Substitutions in a nanobody against a molybdopterin synthase subunit

The target was the molybdopterin synthase sulfur carrier subunit from Halieaceae.

Target sequence: MIKVLFFGQVRELLGCDEKRIPFDSASADLDGLQAVLCADGGDAWREVLQQENMIRAVNQEVASGNPPLTDGDEVAFFPPVTGG

Starting nanobody, numbered sequentially along the chain: QVQLVESGGGLVQPGGSLRLSCAASGFTFSYADMTWVRQAPGKGPEWIAVIYDNGTRIRTDSTKGRFTISRDNAKNTLYLQMTSLKPEDTALYYCAKLPEGSHYDWFDYRGPGTQVTVSS

Modelled complex:
């Protein structure tokens, strides 16, 4: 399982602070996990999570690019702290 | 009135360490999401780390894991532990309270900052 956390405006707009996603080939990297979340949540989730300024973190560190994920990883989505 | 006062800055040699503190008052500190931001001369602000009210912390990858945010809710104090300091870390460091609701604009609630200078 991958633990997914949502903070700030992302948490408020989605109405969700935590979600658990099975670790498999569809969720084996950060882009794949995000696609699973959007597929599960539909247009409302896509609109929030696909914002250009979305910050993504893996295991409490902001992620660069599309890192691979491991079973048991913690992923977070949140808006920019410094706007822009 | 929200008040944030940073301390612990100073002149340090490359490779050194500092611990910055931010004393908070005028709000319920344990309910607030808090952040550290730095600004070098002539540059825009750069976000370093955030700590949420549930204790979850997230840091930027730009500092390569050298800086750690923490909080002590009993003392209403936010911390930034800085290690392996480099000249490019020279900046004014300030803490900020994130606003409640849907907007993250810490310029509404920040301290005056503490200067960190890394030089030989």
């Amino acid at each position: 399982m991958i633990k997914v956390l949502f903070f700030g405006q992302v948490r408020e707009l989605l109405g969700c602070d935590e979600k658990r996603i099975p670790f498999d080939s569809a969720s084996a990297d950060l882009d794949g996990l995000q696609a699973v979340l959007c597929a599960d949540g539909g247009d409302a989730w896509r609109e929030v999570l696909q914002q250009e300024n979305m910050i993504r973190a893996v295991n409490q560190e902001v992620a660069s690019g599309n890192p691979p994920l491991t079973d048991g990883d913690e992923v977070a989505f949140f808006p920019p702290v410094t706007g822009g | 009135q929200v008040q944030l006062v940073e301390s612990g800055g100073g002149l340090v040699q490359p490779g050194g360490s500092l611990r910055l503190s931010c004393a908070a008052s005028g709000f319920t500190f344990s309910y607030a999401d808090m952040t550290w931001v730095r600004q070098a001369p002539g540059k825009g602000p750069e976000w370093i780390a955030v700590i949420y009210d549930n204790g979850t912390r997230i840091r930027t990858d730009s500092t390569k894991g050298r800086f750690t945010i923490s909080r002590d809710n009993a003392k209403n104090t936010l911390y930034l532990q800085m290690t392996s300091l480099k000249p490019e870390d020279t900046a004014l460091y300030y803490c900020a309270k994130l606003p409640e609701g849907s907007h993250y604009d810490w310029f509404d609630y920040r301290g005056p900052g503490t200067q960190v200078t890394v030089s030989s």

All structures and outcomes described here were computed predictions, not measurements.

1. Y52F, in CDR2, was expected to enhance affinity greatly over the starting design. Tyr52 had rested against target Phe7, whereas Phe52 reached both Phe7 and Phe78, suggesting that this aromatic patch suited a ring without a hydroxyl. Among other shifts, binder Asp53 gained a salt bridge to target Arg11, and binder Val50 met target Phe78. This variant became the template.

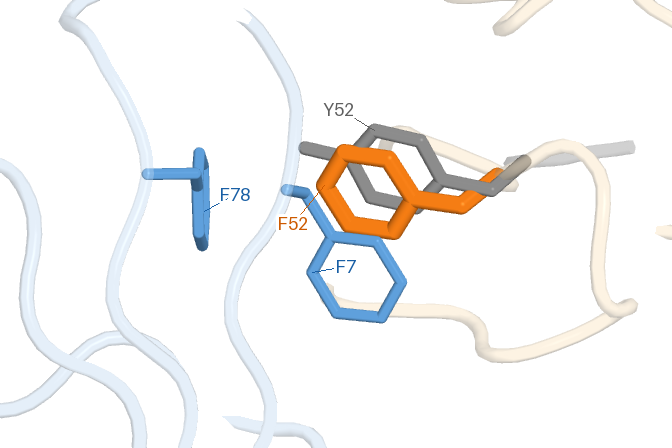
Y52F beside target Phe7 and Phe78, with the old side chain gray, the new one orange and target residues blue. In every panel, a dashed line is a polar contact in that particular model; the description keeps to bonds found in a majority of the models.

2. F52L scored far below the template. Leucine kept the contact with target Phe7 but lost Phe78, probably because the smaller side chain could not span both rings.

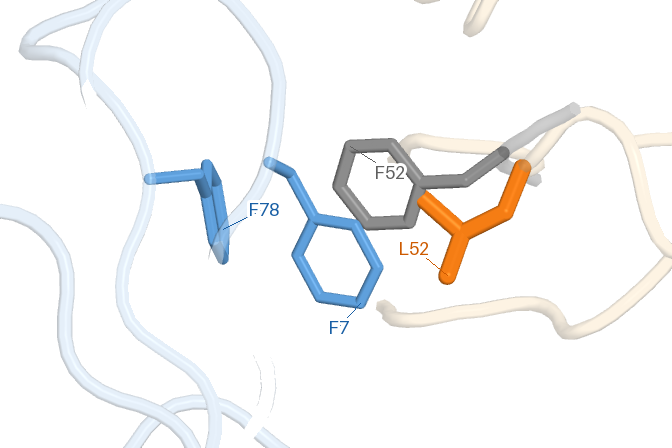
F52L beside target Phe7 and Phe78.

3. L98Y, in CDR3, was predicted to be very damaging. Leu98 had only grazed target Val81, while tyrosine lay against Pro79 and Val81 and hydrogen-bonded to the Pro79 backbone. However, binder Tyr104 and Trp106 lost their backbone hydrogen bonds to target Thr82, which may have outweighed the local gain.

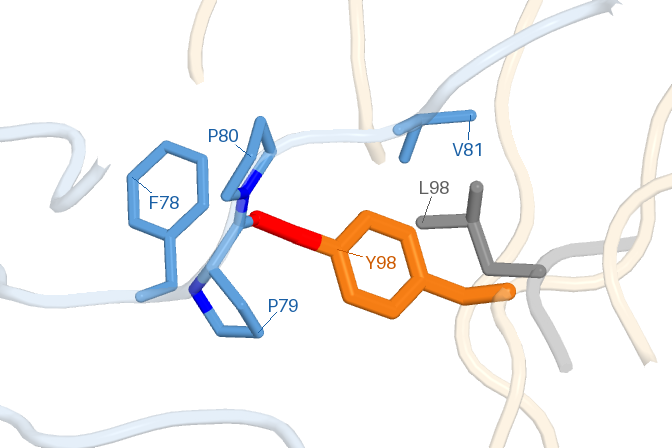
L98Y with target Phe78, Pro79, Pro80 and Val81.

4. R57K, in CDR2, was predicted to be harmless, leaving the ranking about level. Both positively charged side chains merely brushed target Gln60, so little seemed to depend on the choice. The template kept Arg57.

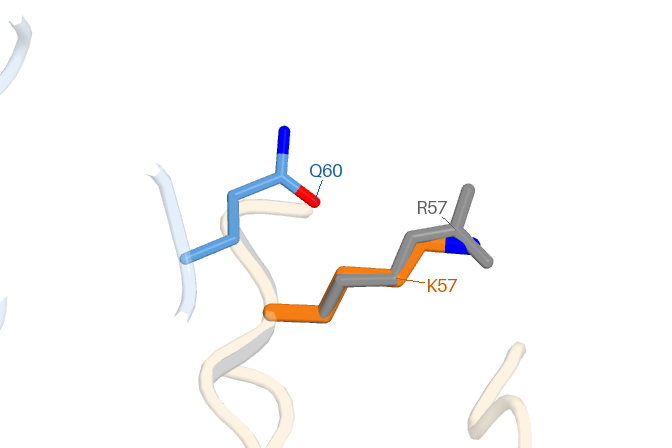
R57K near target Gln60.

5. D105R, in CDR3, was expected to reduce affinity. Asp105 had hydrogen-bonded to the backbone of Gly84, the target's last residue, but arginine found no lasting partner. Binder residues 104 and 106 also lost their backbone bonds to target Thr82, suggesting a looser hold on the tail.

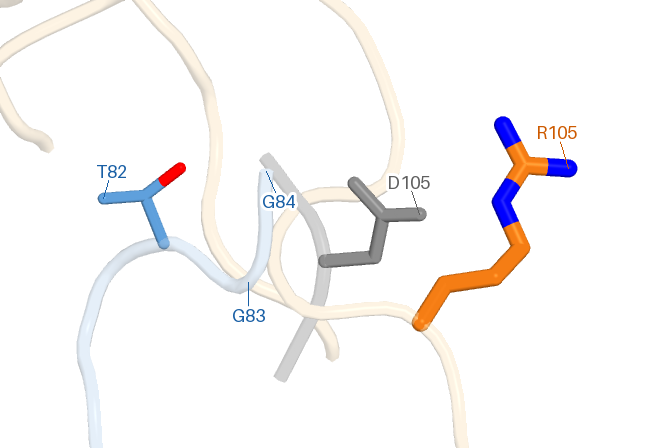
D105R with target Thr82, Gly83 and Gly84.

6. D53Q, T56I, R57H and I58Q, all in CDR2, together came out far behind in the prediction. The variant could not be placed reliably on the target, leaving its contacts unknown. Plausible costs were removing the charge that paired with target Arg11 and putting a polar glutamine where binder Ile58 had met target Ala57 and Phe78.

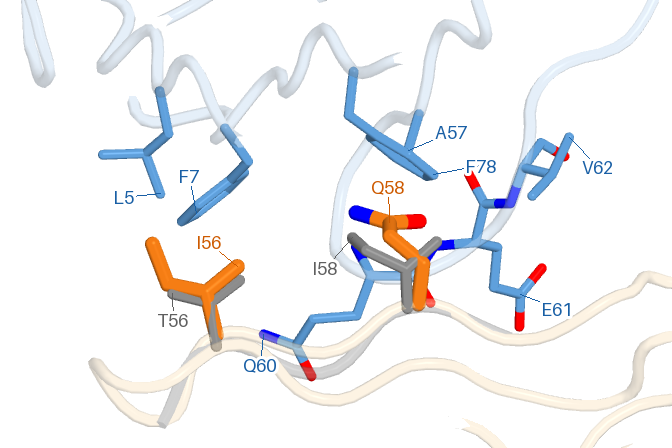
I58Q and T56I laid onto the earlier pose, with target residues including Phe7, Ala57, Gln60 and Phe78.

7. Y104P, in CDR3, was predicted to be very harmful. Tyr104 had leaned on target Pro79 and paired backbone to backbone with Thr82. Proline held neither contact, and binder Trp106 lost its Thr82 bond too. Proline lacks an amide hydrogen and restricts the backbone, which may have hindered this pairing.

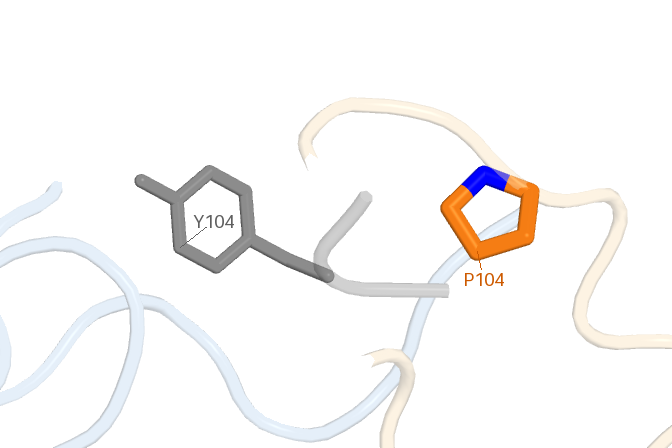
Y104P, with the old binder laid onto the new pose and no target residue close enough to draw.

8. The variant carrying N54Y, T56L, G101Y and D105S scored far below the template. In CDR2, Tyr54 added hydrogen bonds to target Arg11 and Asp17, and Leu56 reached target Gln60. In CDR3, residue 101 remained marginal, Ser105 lost the bond to target Gly84, and both backbone bonds to Thr82 disappeared. The additions apparently could not offset those losses, though no single substitution could be blamed.

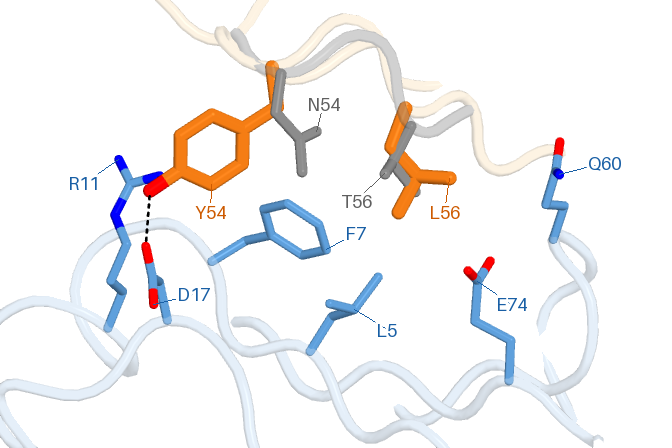
T56L and N54Y with target residues including Phe7, Arg11, Asp17 and Gln60.

9. Combining T35L, R59W, Y104N and W106L was expected to reduce affinity sharply. Leu35, in CDR1, gained contact with target Val81. Trp59, in CDR2, preserved the backbone bonds to target Gln60 and Val62 but gave up arginine's salt bridge to Glu61. Neither Asn104 nor Leu106 of the binder engaged the target steadily, so the tail lost two aromatic partners.

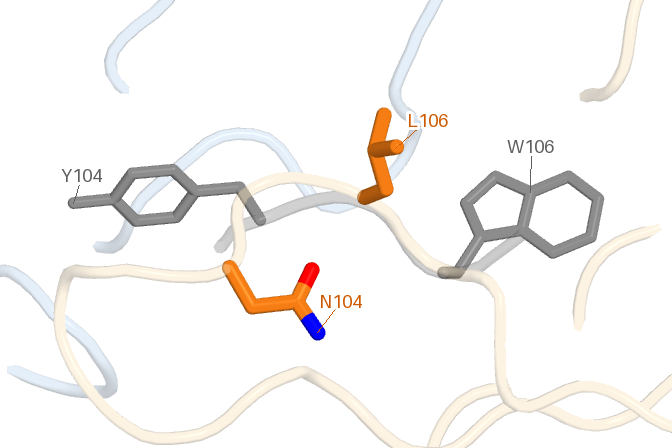
Y104N and W106L, with the old binder laid onto the new pose.

10. I58M, in CDR2, came out behind in the prediction. Methionine retained target Ala57, Gln60 and Phe78 and exchanged Glu61 for Ala76, while binder Asn54 slipped off target Phe7. The branched, less flexible isoleucine may have fitted this surface better.

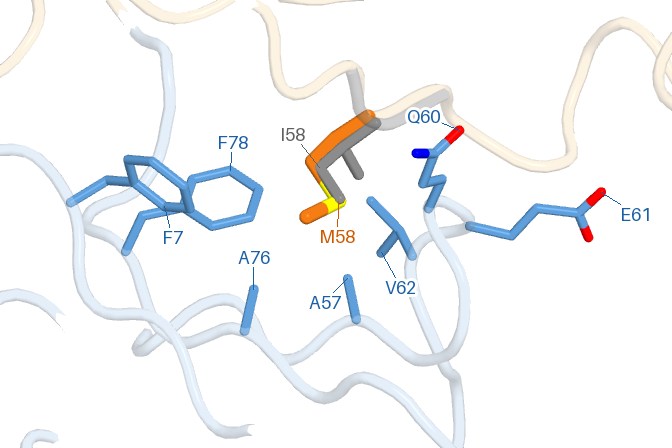
I58M with target residues including Ala57, Gln60, Glu61, Ala76 and Phe78.

11. V50I, in CDR2, was predicted to be advantageous, and Ile50 entered the template. Both residues sat against target Phe78, so the contacts alone did not explain the gain. The extra carbon perhaps filled the space beside the ring more snugly.

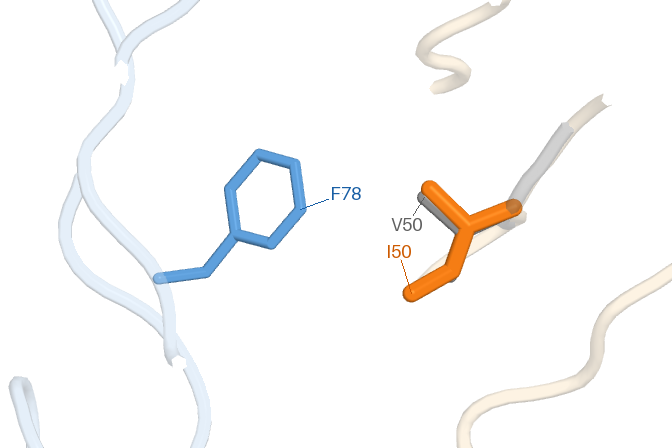
V50I beside target Phe78.

12. N54I, I58L, E100D and W106H were together predicted to be highly damaging. Binder Ile54 still met target Phe7, and Asp100 avoided the like-charge approach of binder Glu100 to target Glu12. But Leu58 lost target Glu61, Ile50 lost target Phe78, and His106 only skimmed the target's tail, without the Thr82 backbone bond. New CDR3 hydrogen bonds to target Gln9 apparently did not compensate.

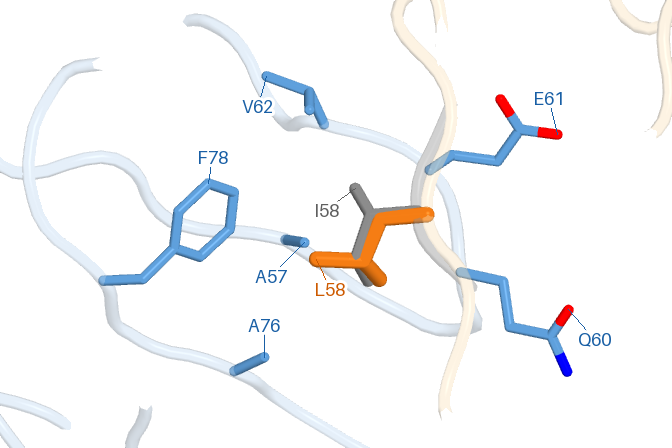
I58L with target residues including Ala57, Gln60, Glu61 and Phe78.

13. Y104V scored far below the template. In this template, Tyr104 contacted target Gly8, Phe78, Pro79 and Val81, hydrogen-bonded to the Gly8 backbone and paired its own backbone with Thr82. Valine kept only a faint touch on Thr82, consistent with its having neither the reach nor the hydroxyl of tyrosine.

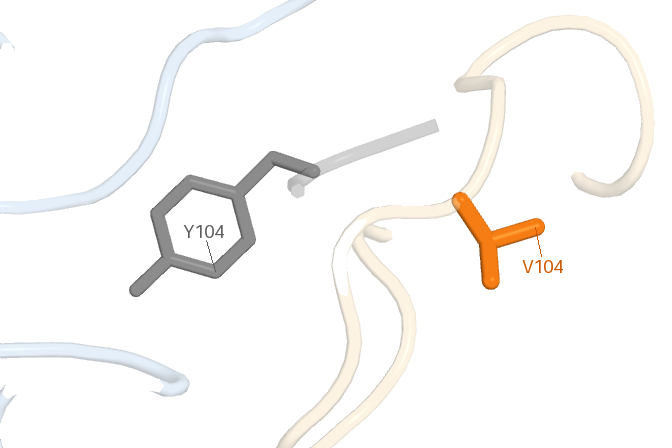
Y104V, with the old binder laid onto the new pose.

14. The variant carrying N54T, S102K, D105S and W106Y came out ahead in the prediction and became the template. Binder Lys102 settled against target Gln9, which serine had only grazed. Tyr106 kept tryptophan's contacts with target Thr82 and Gly83, including the backbone bond, and added Val81. Binder Thr54 and Ser105 made lighter contacts than their predecessors. Credit could not be assigned individually, but here, unlike in variant 8, Ser105 came with intact pairing to target Thr82.

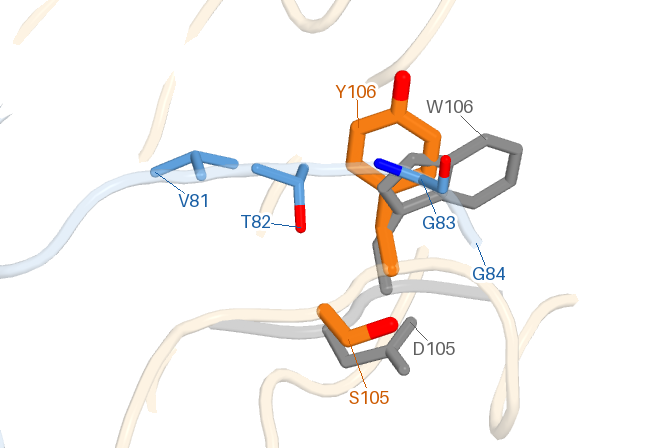
W106Y and D105S with target Val81, Thr82, Gly83 and Gly84.

15. Y104F was expected to reduce affinity greatly. Only a hydroxyl was removed, yet the hydrogen bond to target Gly8 vanished along with every other stable contact at this position, including backbone bonds to target Pro80 and Thr82. Binder Tyr106 also lost its Thr82 bond. The hydroxyl probably anchored the ring and thereby aligned the loop with the tail.

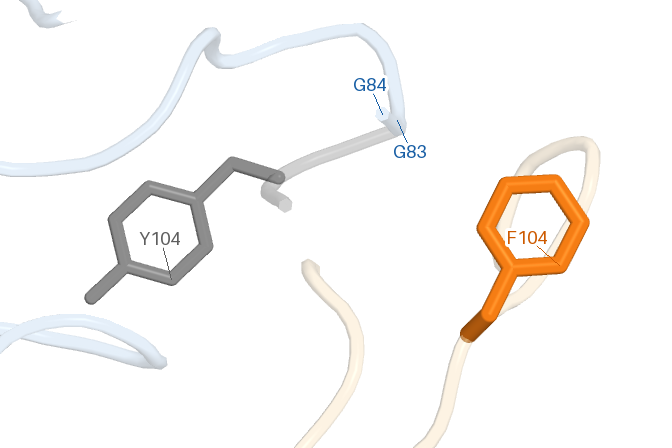
Y104F near target Gly83 and Gly84, with the old binder laid onto the new pose.

16. Together, F52W, I58M, Y104V and S105F were predicted to be very harmful. Binder Trp52 still spanned target Phe7 and Phe78, while Met58 traded target Ala57 and Glu61 for Phe7 and Ala76. Val104 made only glancing contacts, and its neighbor Phe105 took over much of its role, though without the hydrogen bond to target Gly8. That absence may have mattered, as may the lost salt bridge from binder Arg59 to target Glu61.

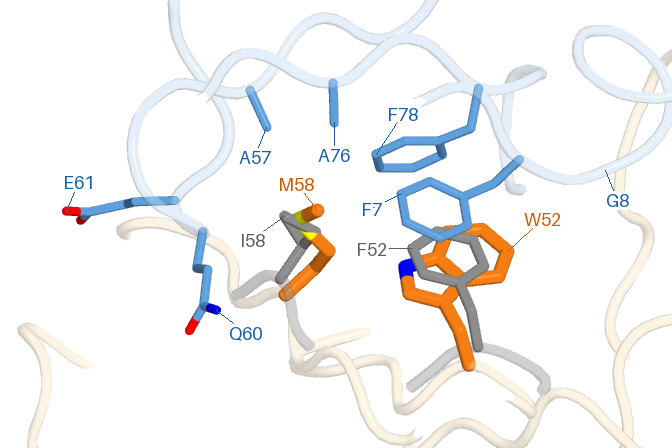
I58M and F52W with target residues including Phe7, Gln60, Ala76 and Phe78.

17. With I50Y, D53Y, K102T and F107H, the binder came out far behind in the prediction. Tyr53 lay against target Arg11 without a salt bridge, Thr102 loosened the contact with target Gln9, and His107 stayed peripheral. Tyr50 still met target Phe78, but the binder shifted, and its framework Trp47 left target Val62 and Phe78. Crowding at position 50 was one possible cause.

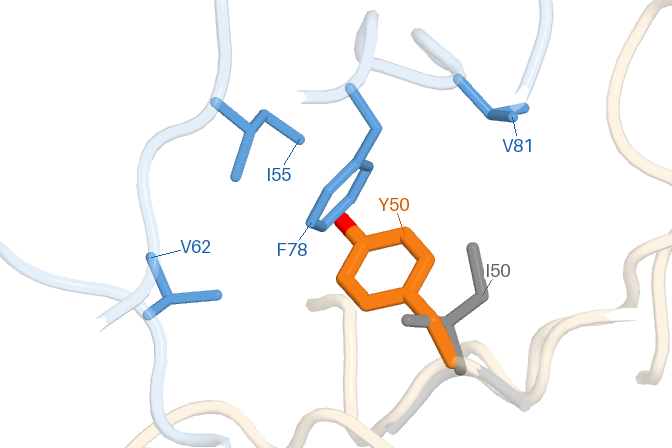
I50Y with target Ile55, Val62, Phe78 and Val81.

18. F52L, this time on the later template, was predicted to be severely damaging. No dependable binding arrangement emerged, so contacts could not be compared. The result agreed with variant 2, where leucine failed to bridge target Phe7 and Phe78.

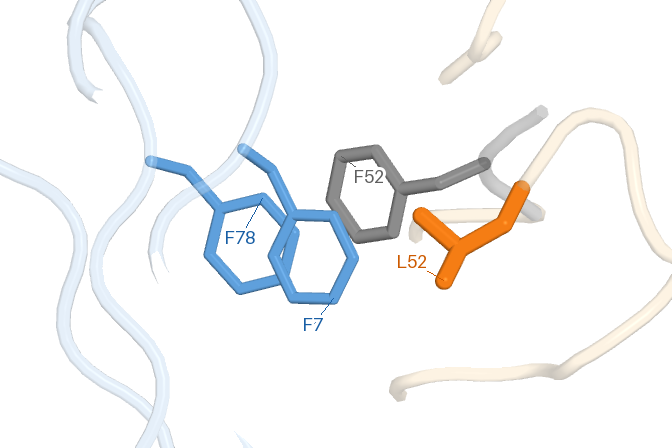
F52L with target Phe7 and Phe78.

19. D53E, T54N, Y104S and F107L together scored far below the template. Binder Glu53 preserved the salt bridge to target Arg11, and Asn54 lightly touched target Phe7. In CDR3, Ser104 and Leu107 had no persistent contacts, and Tyr106 lost its bond to target Thr82. The single substitutions at position 104 made Y104S the likeliest cause.

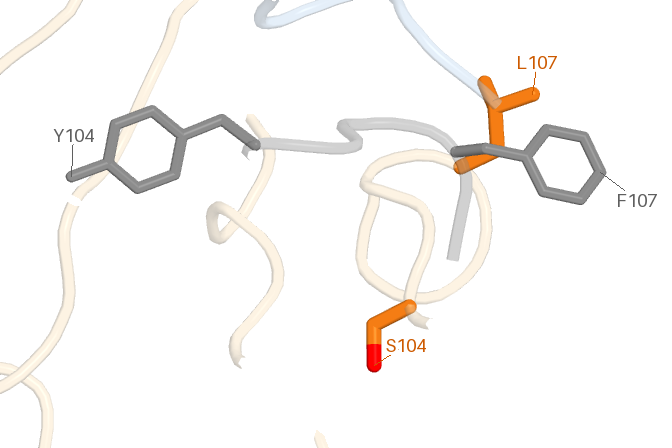
Y104S and F107L, with the old binder laid onto the new pose.

The best design overall was variant 14, carrying V50I, Y52F, N54T, S102K, D105S and W106Y. It scored far above the starting nanobody, and its interface was predicted with confidence.

Final sequence: QVQLVESGGGLVQPGGSLRLSCAASGFTFSYADMTWVRQAPGKGPEWIAIIFDTGTRIRTDSTKGRFTISRDNAKNTLYLQMTSLKPEDTALYYCAKLPEGKHYSYFDYRGPGTQVTVSS

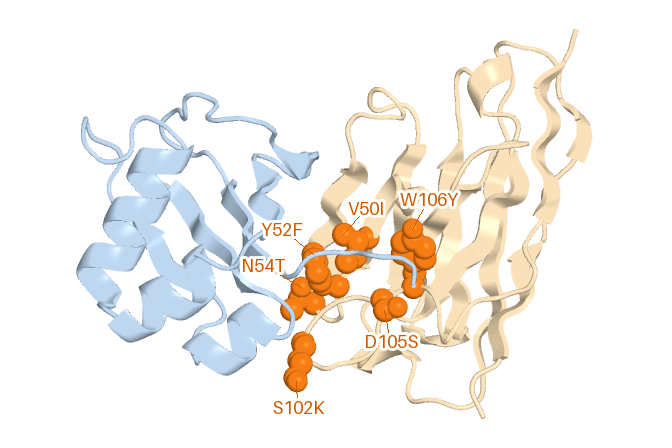
The final complex, with the target pale blue, the binder pale orange and side chains that differ from the start as orange spheres.

The predictions favored a close hydrophobic fit around target Phe7 and Phe78. Binder Phe52 bridged both rings, supported by Ile50, Thr56, Ile58 and framework Trp47. Charged residues complemented this patch: binder Asp53 paired with target Arg11, and binder Arg59 paired with target Glu61 while its backbone bonded to Gln60 and Val62.

They also favored a CDR3 paired with the target's tail at Thr82. Binder position 104 called for tyrosine, hydroxyl included, while tyrosine or tryptophan at 106 maintained the pairing. They disfavored replacing Tyr104, leucine or tyrosine at 52, methionine at 58, tyrosine at 98 and arginine at 105. Every variant that gave up backbone bonding to target Thr82 came out behind, whatever contacts it gained elsewhere.